The target is an ImmA/IrrE family metallo-endopeptidase from Lactobacillus.

Target sequence: MSNLIAWLYNYAFKHKIGVLQIFTKPEYSSLSDKSKQLIIININWKNKKELPFIIGHEIGHILAGEPGLSNYCGTPLTPNERRADLFSLNLIFNYASKQYDCFDEPIQFIEQYGIPYRMLADTVNLYKRNSQLVF

Starting minibinder sequence: SLSPEEEKRLYDLGKRVREAIKKRFPKLKFILALPAEVLQEIKTEEDLQEFIEDFKEALEDFAEENGISEEELSQLPGEFPQPGKEKNYFAFSN

Backbone model:
Amino acid sequence: MSNLIAWLYNYAFKHKIGVLQIFTKPEYSSLSDKSKQLIIININWKNKKELPFIIGHEIGHILAGEPGLSNYCGTPLTPNERRADLFSLNLIFNYASKQYDCFDEPIQFIEQYGIPYRMLADTVNLYKRNSQLVF
Amino acid sequence: SLSPEEEKRLYDLGKRVREAIKKRFPKLKFILALPAEVLQEIKTEEDLQEFIEDFKEALEDFAEENGISEEELSQLPGEFPQPGKEKNYFAFSN
Repeated sequence: MSNLIAWLYNYAFKHKIGVLQIFTKPEYSSLSDKSKQLIIININWKNKKELPFIIGHEIGHILAGEPGLSNYCGTPLTPNERRADLFSLNLIFNYASKQYDCFDEPIQFIEQYGIPYRMLADTVNLYKRNSQLVF
Repeated sequence: SLSPEEEKRLYDLGKRVREAIKKRFPKLKFILALPAEVLQEIKTEEDLQEFIEDFKEALEDFAEENGISEEELSQLPGEFPQPGKEKNYFAFSN
């Protein structure tokens, strides 16, 4: 957990994104603001296993060039939220590839890296695309 | 890497941002982590004040979006994860 979070924060710093880490009530959503190049991360989020995915999601909002504020919502309501979810999935998958943690089954990856189960189908597709590129 | 003089300048700038946030939200517990490249772009007092205002506004928006009070933001932050070996950021706690 902490190694992945450290890696994600360093990724943010390399893209000139500042991080404000707070500890507050578990129901309060993390936030990103593209115009300020800032993510605000509530490390007491109710599902702490998702915290790395949430960090990648907020980074995704900023790097996709989305204007204004974005809240993390557990259920994506807009194309921008969907794009941020996919960004985070791909970012964490790249991390896992560097760590020897390329599990045989998508569900193992999901559980190891705290990926929300709503991303399972996307993870299956990601595995299929990567197996087709490997000869 | 940064010269000792530039490192001190950036550190002092980040401390000023932290102090302004602390003054605006005196009960908030936080860890502020700022990339060195972001701090290097602050050249004038006007740049710094604009930067500070952006952070204050982001925190006000966070509170509003979550329907919370400044007092509720006063929980202590957890341990900040250690990024990689490169020192390309400055971190400040309140």

Every structure and every effect on binding described here is computed, not measured.

## Step 1: Positions 32, 75 and 86

Binder Leu32 rests on target Leu20, Gln75 meets target Phe23 and Thr24, and Glu86 grazes target Lys14. Do the binder changes p.Leu32Thr, p.Gln75Phe and p.Glu86Gln help or harm?

They greatly harm predicted binding, so the starting design remains the baseline. The binder cannot be placed reliably, leaving no contacts to show which change is responsible.

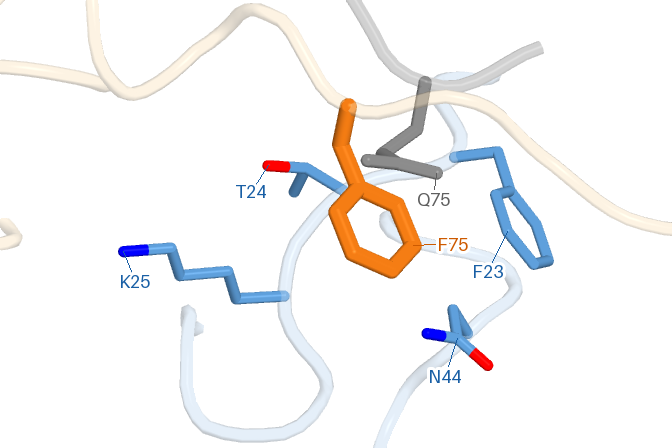
The p.Gln75Phe change (old side chain gray, new orange), with target Phe23, Thr24, Lys25 and Asn44 (blue). Throughout, dashed lines are the polar contacts of just the one model drawn; the text counts only contacts that most of the models share.

## Step 2: Positions 35, 65 and 81

Binder Pro35 touches target Phe13, Lys16, Ile17 and Gly18; Glu65 meets target Leu69 and Asn71; Pro81 lies against target Ile5, Ala6 and Tyr9. How do p.Pro35Glu, p.Glu65Tyr and p.Pro81Asp alter the interaction?

The modelled interaction is greatly diminished, and the changes are dropped. Tyr65 retains both partners, but Glu35 keeps only target Phe13, and Asp81 leaves the target helix. Trading nonpolar proline rings for charges may be costly, though neither change is isolated.

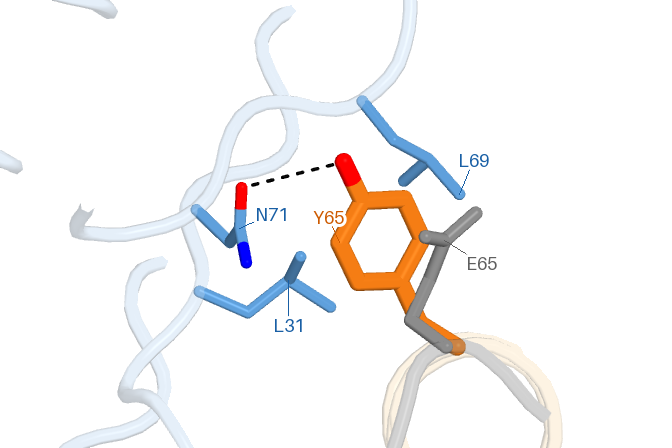
The p.Glu65Tyr change, with target Leu31, Leu69 and Asn71.

## Step 3: Positions 32, 54 and 80

Binder Leu32, Asp54 and Phe80 touch target Leu20, Lys36 and Tyr9, respectively. What should p.Leu32Met, p.Asp54Ile and p.Phe80Leu do to affinity?

A decrease is predicted, so the baseline stands. Met32 and Ile54 keep their partners, while Leu80 finds no lasting contact. That loss may contribute, as may the broken salt bridge between binder Glu41 and target Lys16.

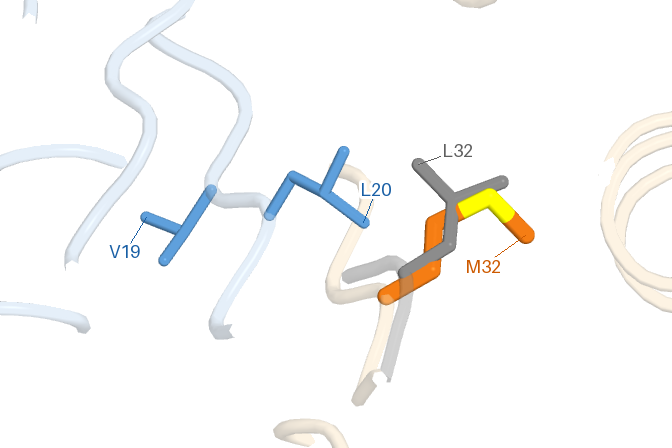
The p.Leu32Met change, with target Val19 and Leu20.

## Step 4: Positions 31, 33 and 75

On the binder's first strand, Ile31 and Ala33 form backbone hydrogen bonds with target Gln21 and Val19, respectively. Ala33 also touches target Phe13, and loop residue Gln75 meets target Phe23 and Thr24. Do p.Ile31Gln, p.Ala33Leu and p.Gln75Val help or harm?

They help predicted binding, and all three enter the baseline. Both backbone bonds persist, Gln31 adds a hydrogen bond to target Gln21, and Leu33 nestles among target Tyr9, Phe13, Val19 and Gln21. Val75 has no stable partner, so the gain plausibly comes from the strand.

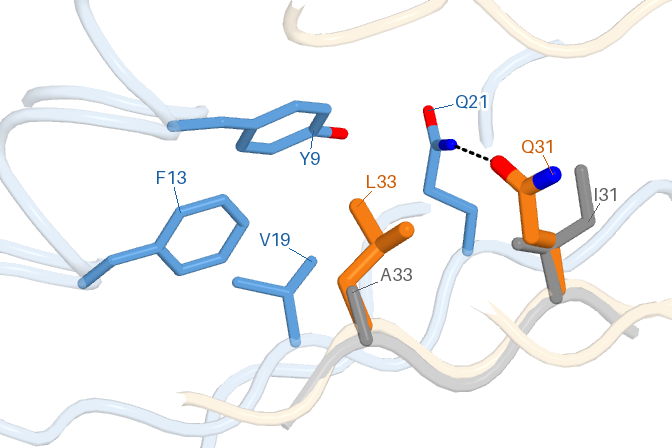
The p.Ala33Leu and p.Ile31Gln changes, with target Tyr9, Phe13, Val19 and Gln21.

## Step 5: Position 89

Tyr89, on the binder's second strand, leans on target Phe13. How does p.Tyr89Leu alter the interaction?

The predicted interaction is sharply diminished, so tyrosine stays. Leucine still reaches target Phe13, but binder Pro35 and Glu37 lose contact with target Lys16. The broad aromatic ring may brace this edge of the interface.

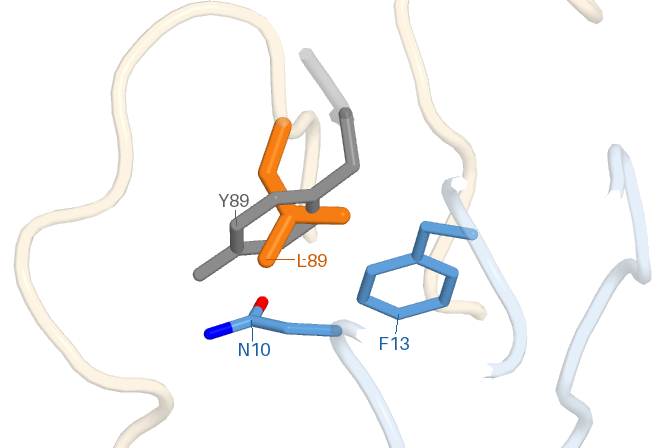
The p.Tyr89Leu change, with target Asn10 and Phe13.

## Step 6: Position 80

Binder loop residue Phe80 now sits against target Gln21, Ile22, Phe23 and Ile43. What affinity change is expected from p.Phe80His?

A decrease is expected, and the baseline holds. His80 makes no lasting contact, and binder Pro81 loses its backbone hydrogen bond to target Gln21. The more polar ring may suit this largely hydrophobic patch less well.

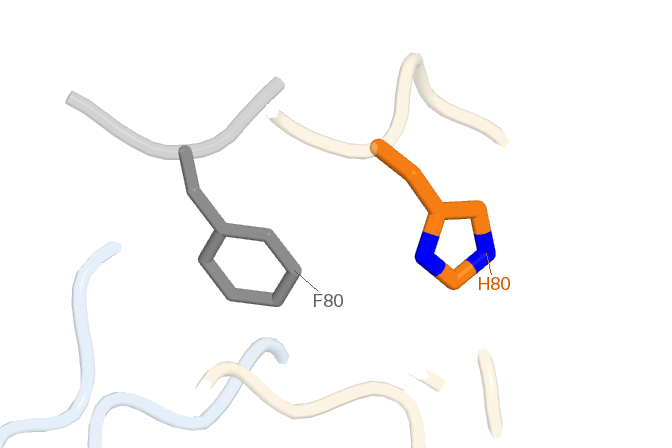
The p.Phe80His change, with the old binder overlaid on the new pose and no target residue near enough to draw.

## Step 7: Positions 33, 58 and 86

Binder Leu33 contacts target Tyr9, Phe13, Val19 and Gln21; Ala58 meets target Leu38; Glu86 touches target Asn10. Do p.Leu33Ile, p.Ala58Leu and p.Glu86Lys help or harm?

Together they harm computed binding and are discarded. Ile33 keeps the same partners, Leu58 adds target Ile40, and Lys86 only brushes target Asn10, which loses a hydrogen bond to the backbone of binder Pro83. These mixed effects single out no cause.

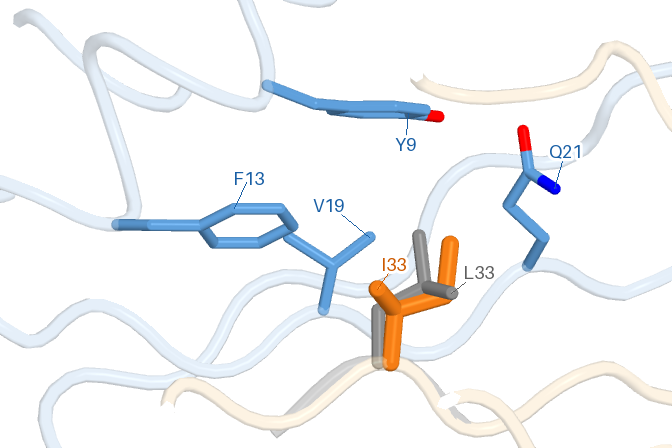
The p.Leu33Ile change, with target Tyr9, Phe13, Val19 and Gln21.

## Step 8: Positions 74, 82 and 89

Binder Ser74 skims target Phe23 and Thr24, Gln82 grazes target Ala6, and Tyr89 rests on target Phe13. How do p.Ser74Asp, p.Gln82Met and p.Tyr89Leu alter the interaction?

The modelled interaction is greatly diminished, and none is kept. Asp74 gains a salt bridge to target Lys25 and Met82 brushes target Met1, but the losses of step 5 recur, making Leu89 the likely cause.

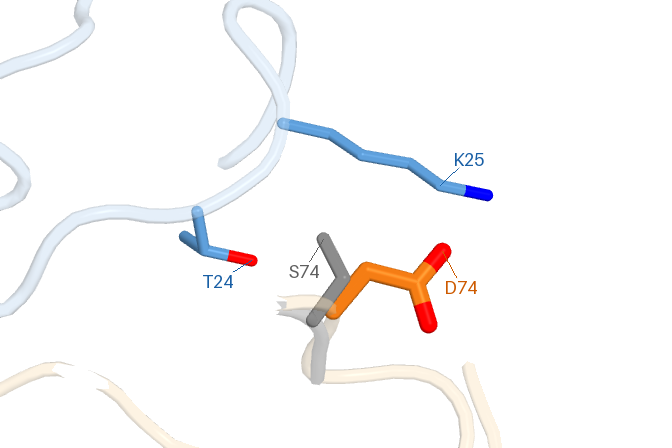
The p.Ser74Asp change, with target Thr24 and Lys25.

## Step 9: Position 89

Binder Tyr89 presents its ring to target Phe13. What affinity change is expected from p.Tyr89Phe?

Essentially none is predicted, and the baseline keeps tyrosine. Phenylalanine preserves the contact, although binder Pro81 and Pro83 lose some of theirs. Given the leucine result, the ring seems to matter more than the hydroxyl.

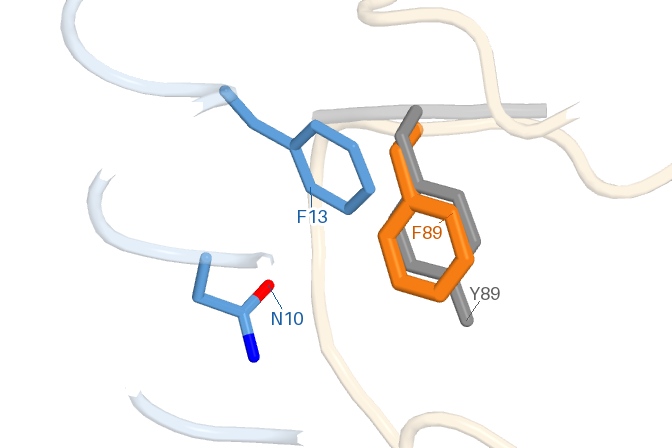
The p.Tyr89Phe change, with target Asn10 and Phe13.

## Step 10: Position 31

Binder Gln31 hydrogen-bonds to target Gln21 through both backbone and side chain. Does p.Gln31Val help or harm?

It harms predicted binding, so glutamine stays. Only the backbone bond survives. Valine generally suits strands, but its side chain cannot hydrogen-bond, which probably explains the cost.

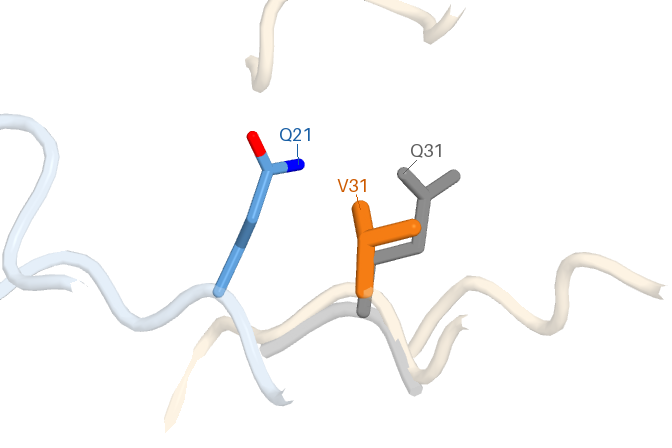
The p.Gln31Val change, with target Gln21.

## Step 11: Positions 32, 34 and 80

Binder Leu32 touches target Leu20, Leu34 grazes target Gly18, and Phe80 covers target Gln21, Ile22, Phe23 and Ile43. How do p.Leu32Trp, p.Leu34Ser and p.Phe80Asn alter the interaction?

The computed interaction is roughly unaltered, and the baseline stands. Trp32 and Asn80 make only glancing contacts, and Ser34 has no stable one. The contacts do not explain this tolerance, which cautions against treating Phe80 as indispensable.

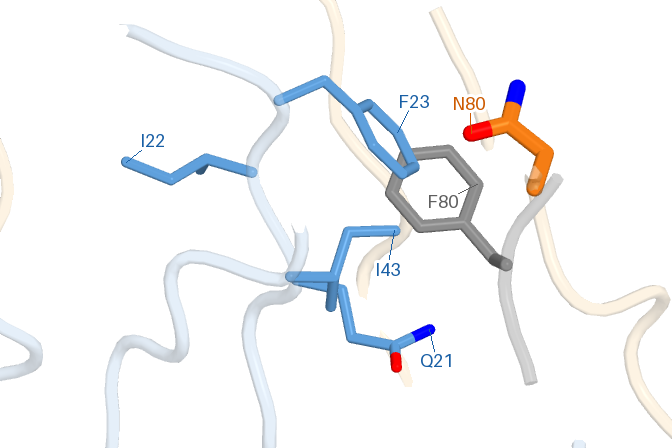
The p.Phe80Asn change, with target Gln21, Ile22, Phe23 and Ile43.

## Step 12: Position 41

Glu41, on the binder's second helix, forms a salt bridge with target Lys16. What should p.Glu41Gln do to affinity?

Predicted affinity hardly moves, and glutamate stays. Neutral glutamine loses the bridge, suggesting that the pair contributes little, as is common when water competes for charged groups.

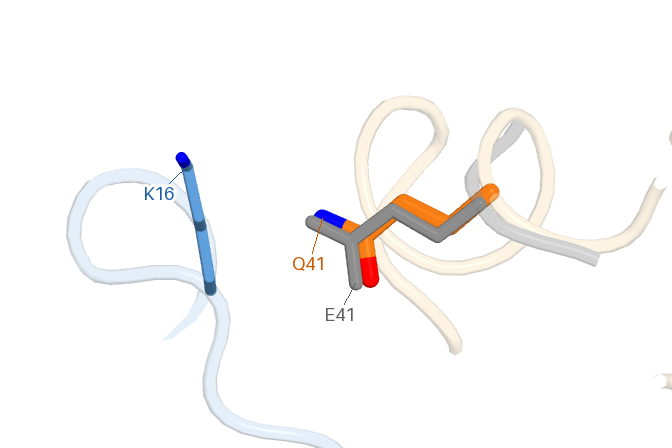
The p.Glu41Gln change, with target Lys16.

## Step 13: Position 58

Ala58, on the binder's third helix, touches target Leu38. Does p.Ala58Leu alone help or harm?

It helps predicted binding and joins the baseline. Leucine reaches target Leu31, Leu38 and Ile40, probably burying hydrophobic surface that alanine cannot cover. The accompanying changes in step 7 apparently mask this benefit.

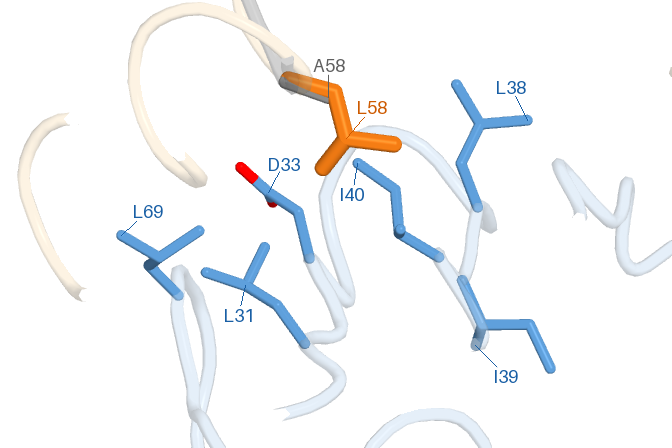
The p.Ala58Leu change, with target residues including Leu31, Leu38 and Ile40.

## Step 14: Positions 37, 61 and 77

Binder Glu37 touches target Lys16, Asp61 meets target Leu69 near the target's like-charged Asp33, and Pro77 skims target Phe23. How do p.Glu37Ser, p.Asp61Ser and p.Pro77Gly alter the interaction?

They leave the modelled interaction much as it is and are not adopted. The contacts persist while Ser61 removes the charge repulsion. Either that repulsion is minor or the other changes offset its relief.

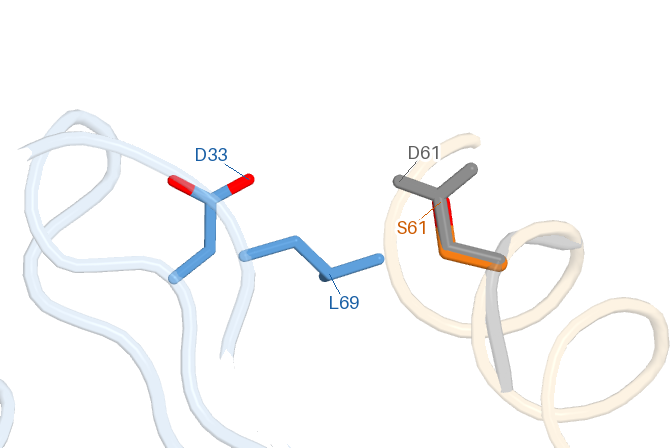
The p.Asp61Ser change, with target Asp33 and Leu69.

## Step 15: Position 31

Binder Gln31 pairs with target Gln21 by backbone and side chain. What affinity change is expected from p.Gln31Asp?

No appreciable change is predicted, so glutamine remains. Aspartate preserves both kinds of hydrogen bond. Set beside valine, this suggests that a hydrogen-bonding side chain matters more than its exact length or charge.

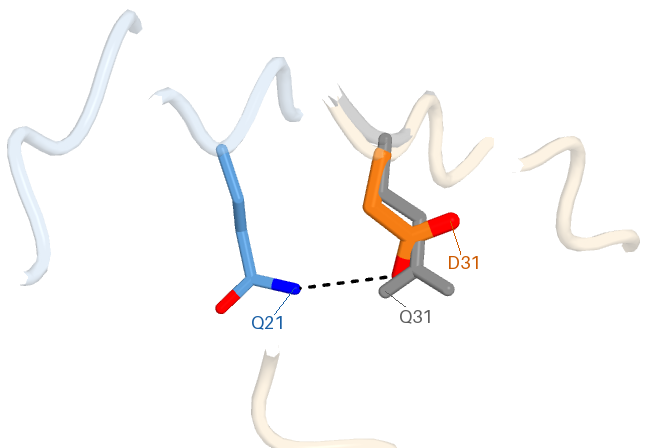
The p.Gln31Asp change, with target Gln21.

## Step 16: Position 33

Binder Leu33 fits among target Tyr9, Phe13, Val19 and Gln21. Does p.Leu33Ile alone help or harm?

It harms computed binding, and leucine stays. Isoleucine keeps the backbone bond but no longer packs against target Tyr9 or Val19. Branching nearer the backbone probably fits less snugly, even where those contacts survive, as in step 7.

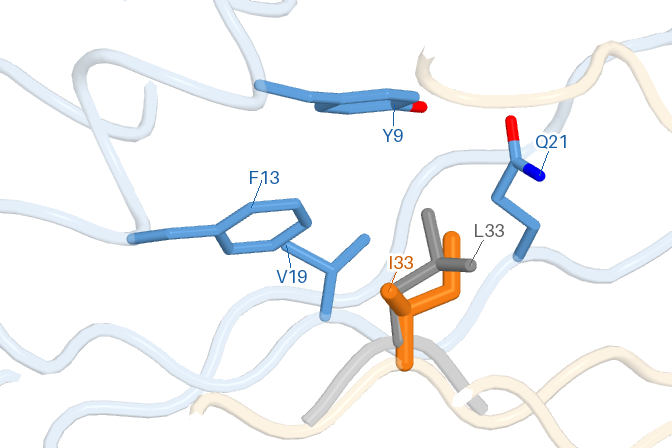
The p.Leu33Ile change, with target Tyr9, Phe13, Val19 and Gln21.

## Step 17: Positions 58, 65 and 83

Binder Leu58 covers target Leu31, Leu38 and Ile40; Glu65 meets target Leu31 and Leu69; Pro83 touches target Tyr9 and Phe13. How do p.Leu58Met, p.Glu65Leu and p.Pro83Ser alter the interaction?

The predicted interaction is about the same, so the baseline holds. Met58 additionally reaches target Ser32, Asp33 and Lys36, while Leu65 keeps only target Leu69 and Ser83 has no lasting partner. Gains and losses may cancel.

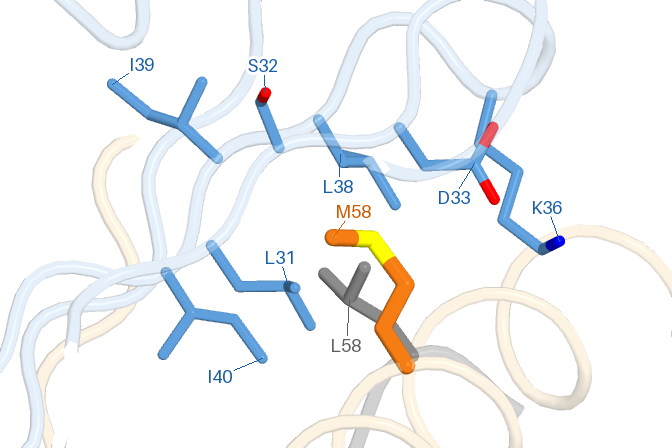
The p.Leu58Met change, with target residues including Leu31, Lys36, Leu38 and Ile40.

## What this target wants

The best design carries p.Ile31Gln, p.Ala33Leu, p.Ala58Leu and p.Gln75Val, and is predicted to bind far better than the start.

Its sequence: SLSPEEEKRLYDLGKRVREAIKKRFPKLKFQLLLPAEVLQEIKTEEDLQEFIEDFKELLEDFAEENGISEEELSVLPGEFPQPGKEKNYFAFSN

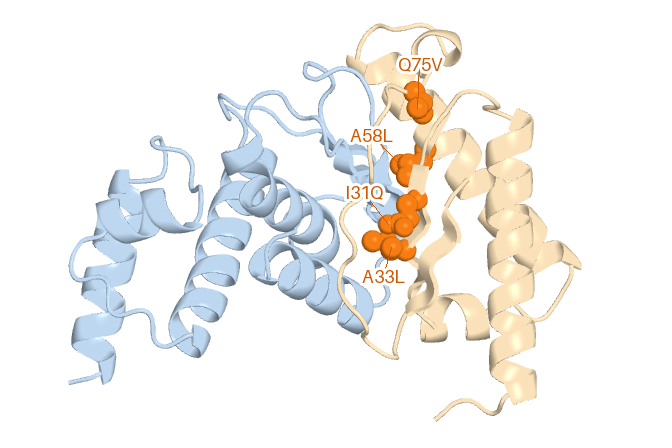
The final complex, with the target pale blue, the binder pale orange and side chains that differ from the start as orange spheres.

The predictions favor a binder strand paired with the target backbone at Val19 and Gln21. On that strand, they prefer a hydrogen-bonding side chain at position 31, glutamine or aspartate, and leucine at 33 to reach target Tyr9 and Phe13. They also favor a sizeable hydrophobic residue such as leucine at binder position 58, over target Leu31, Leu38 and Ile40, and an aromatic ring at 89 against target Phe13. Phenylalanine is a sound choice at binder position 80, though one combination does without it.

The binder residues to avoid are Val31, Ile33, His80 and especially Leu89, each of which weakens predicted binding alone. The salt bridge to target Lys16 appears dispensable, and the modelled gains come with closer hydrophobic fit and hydrogen bonding along the paired strand.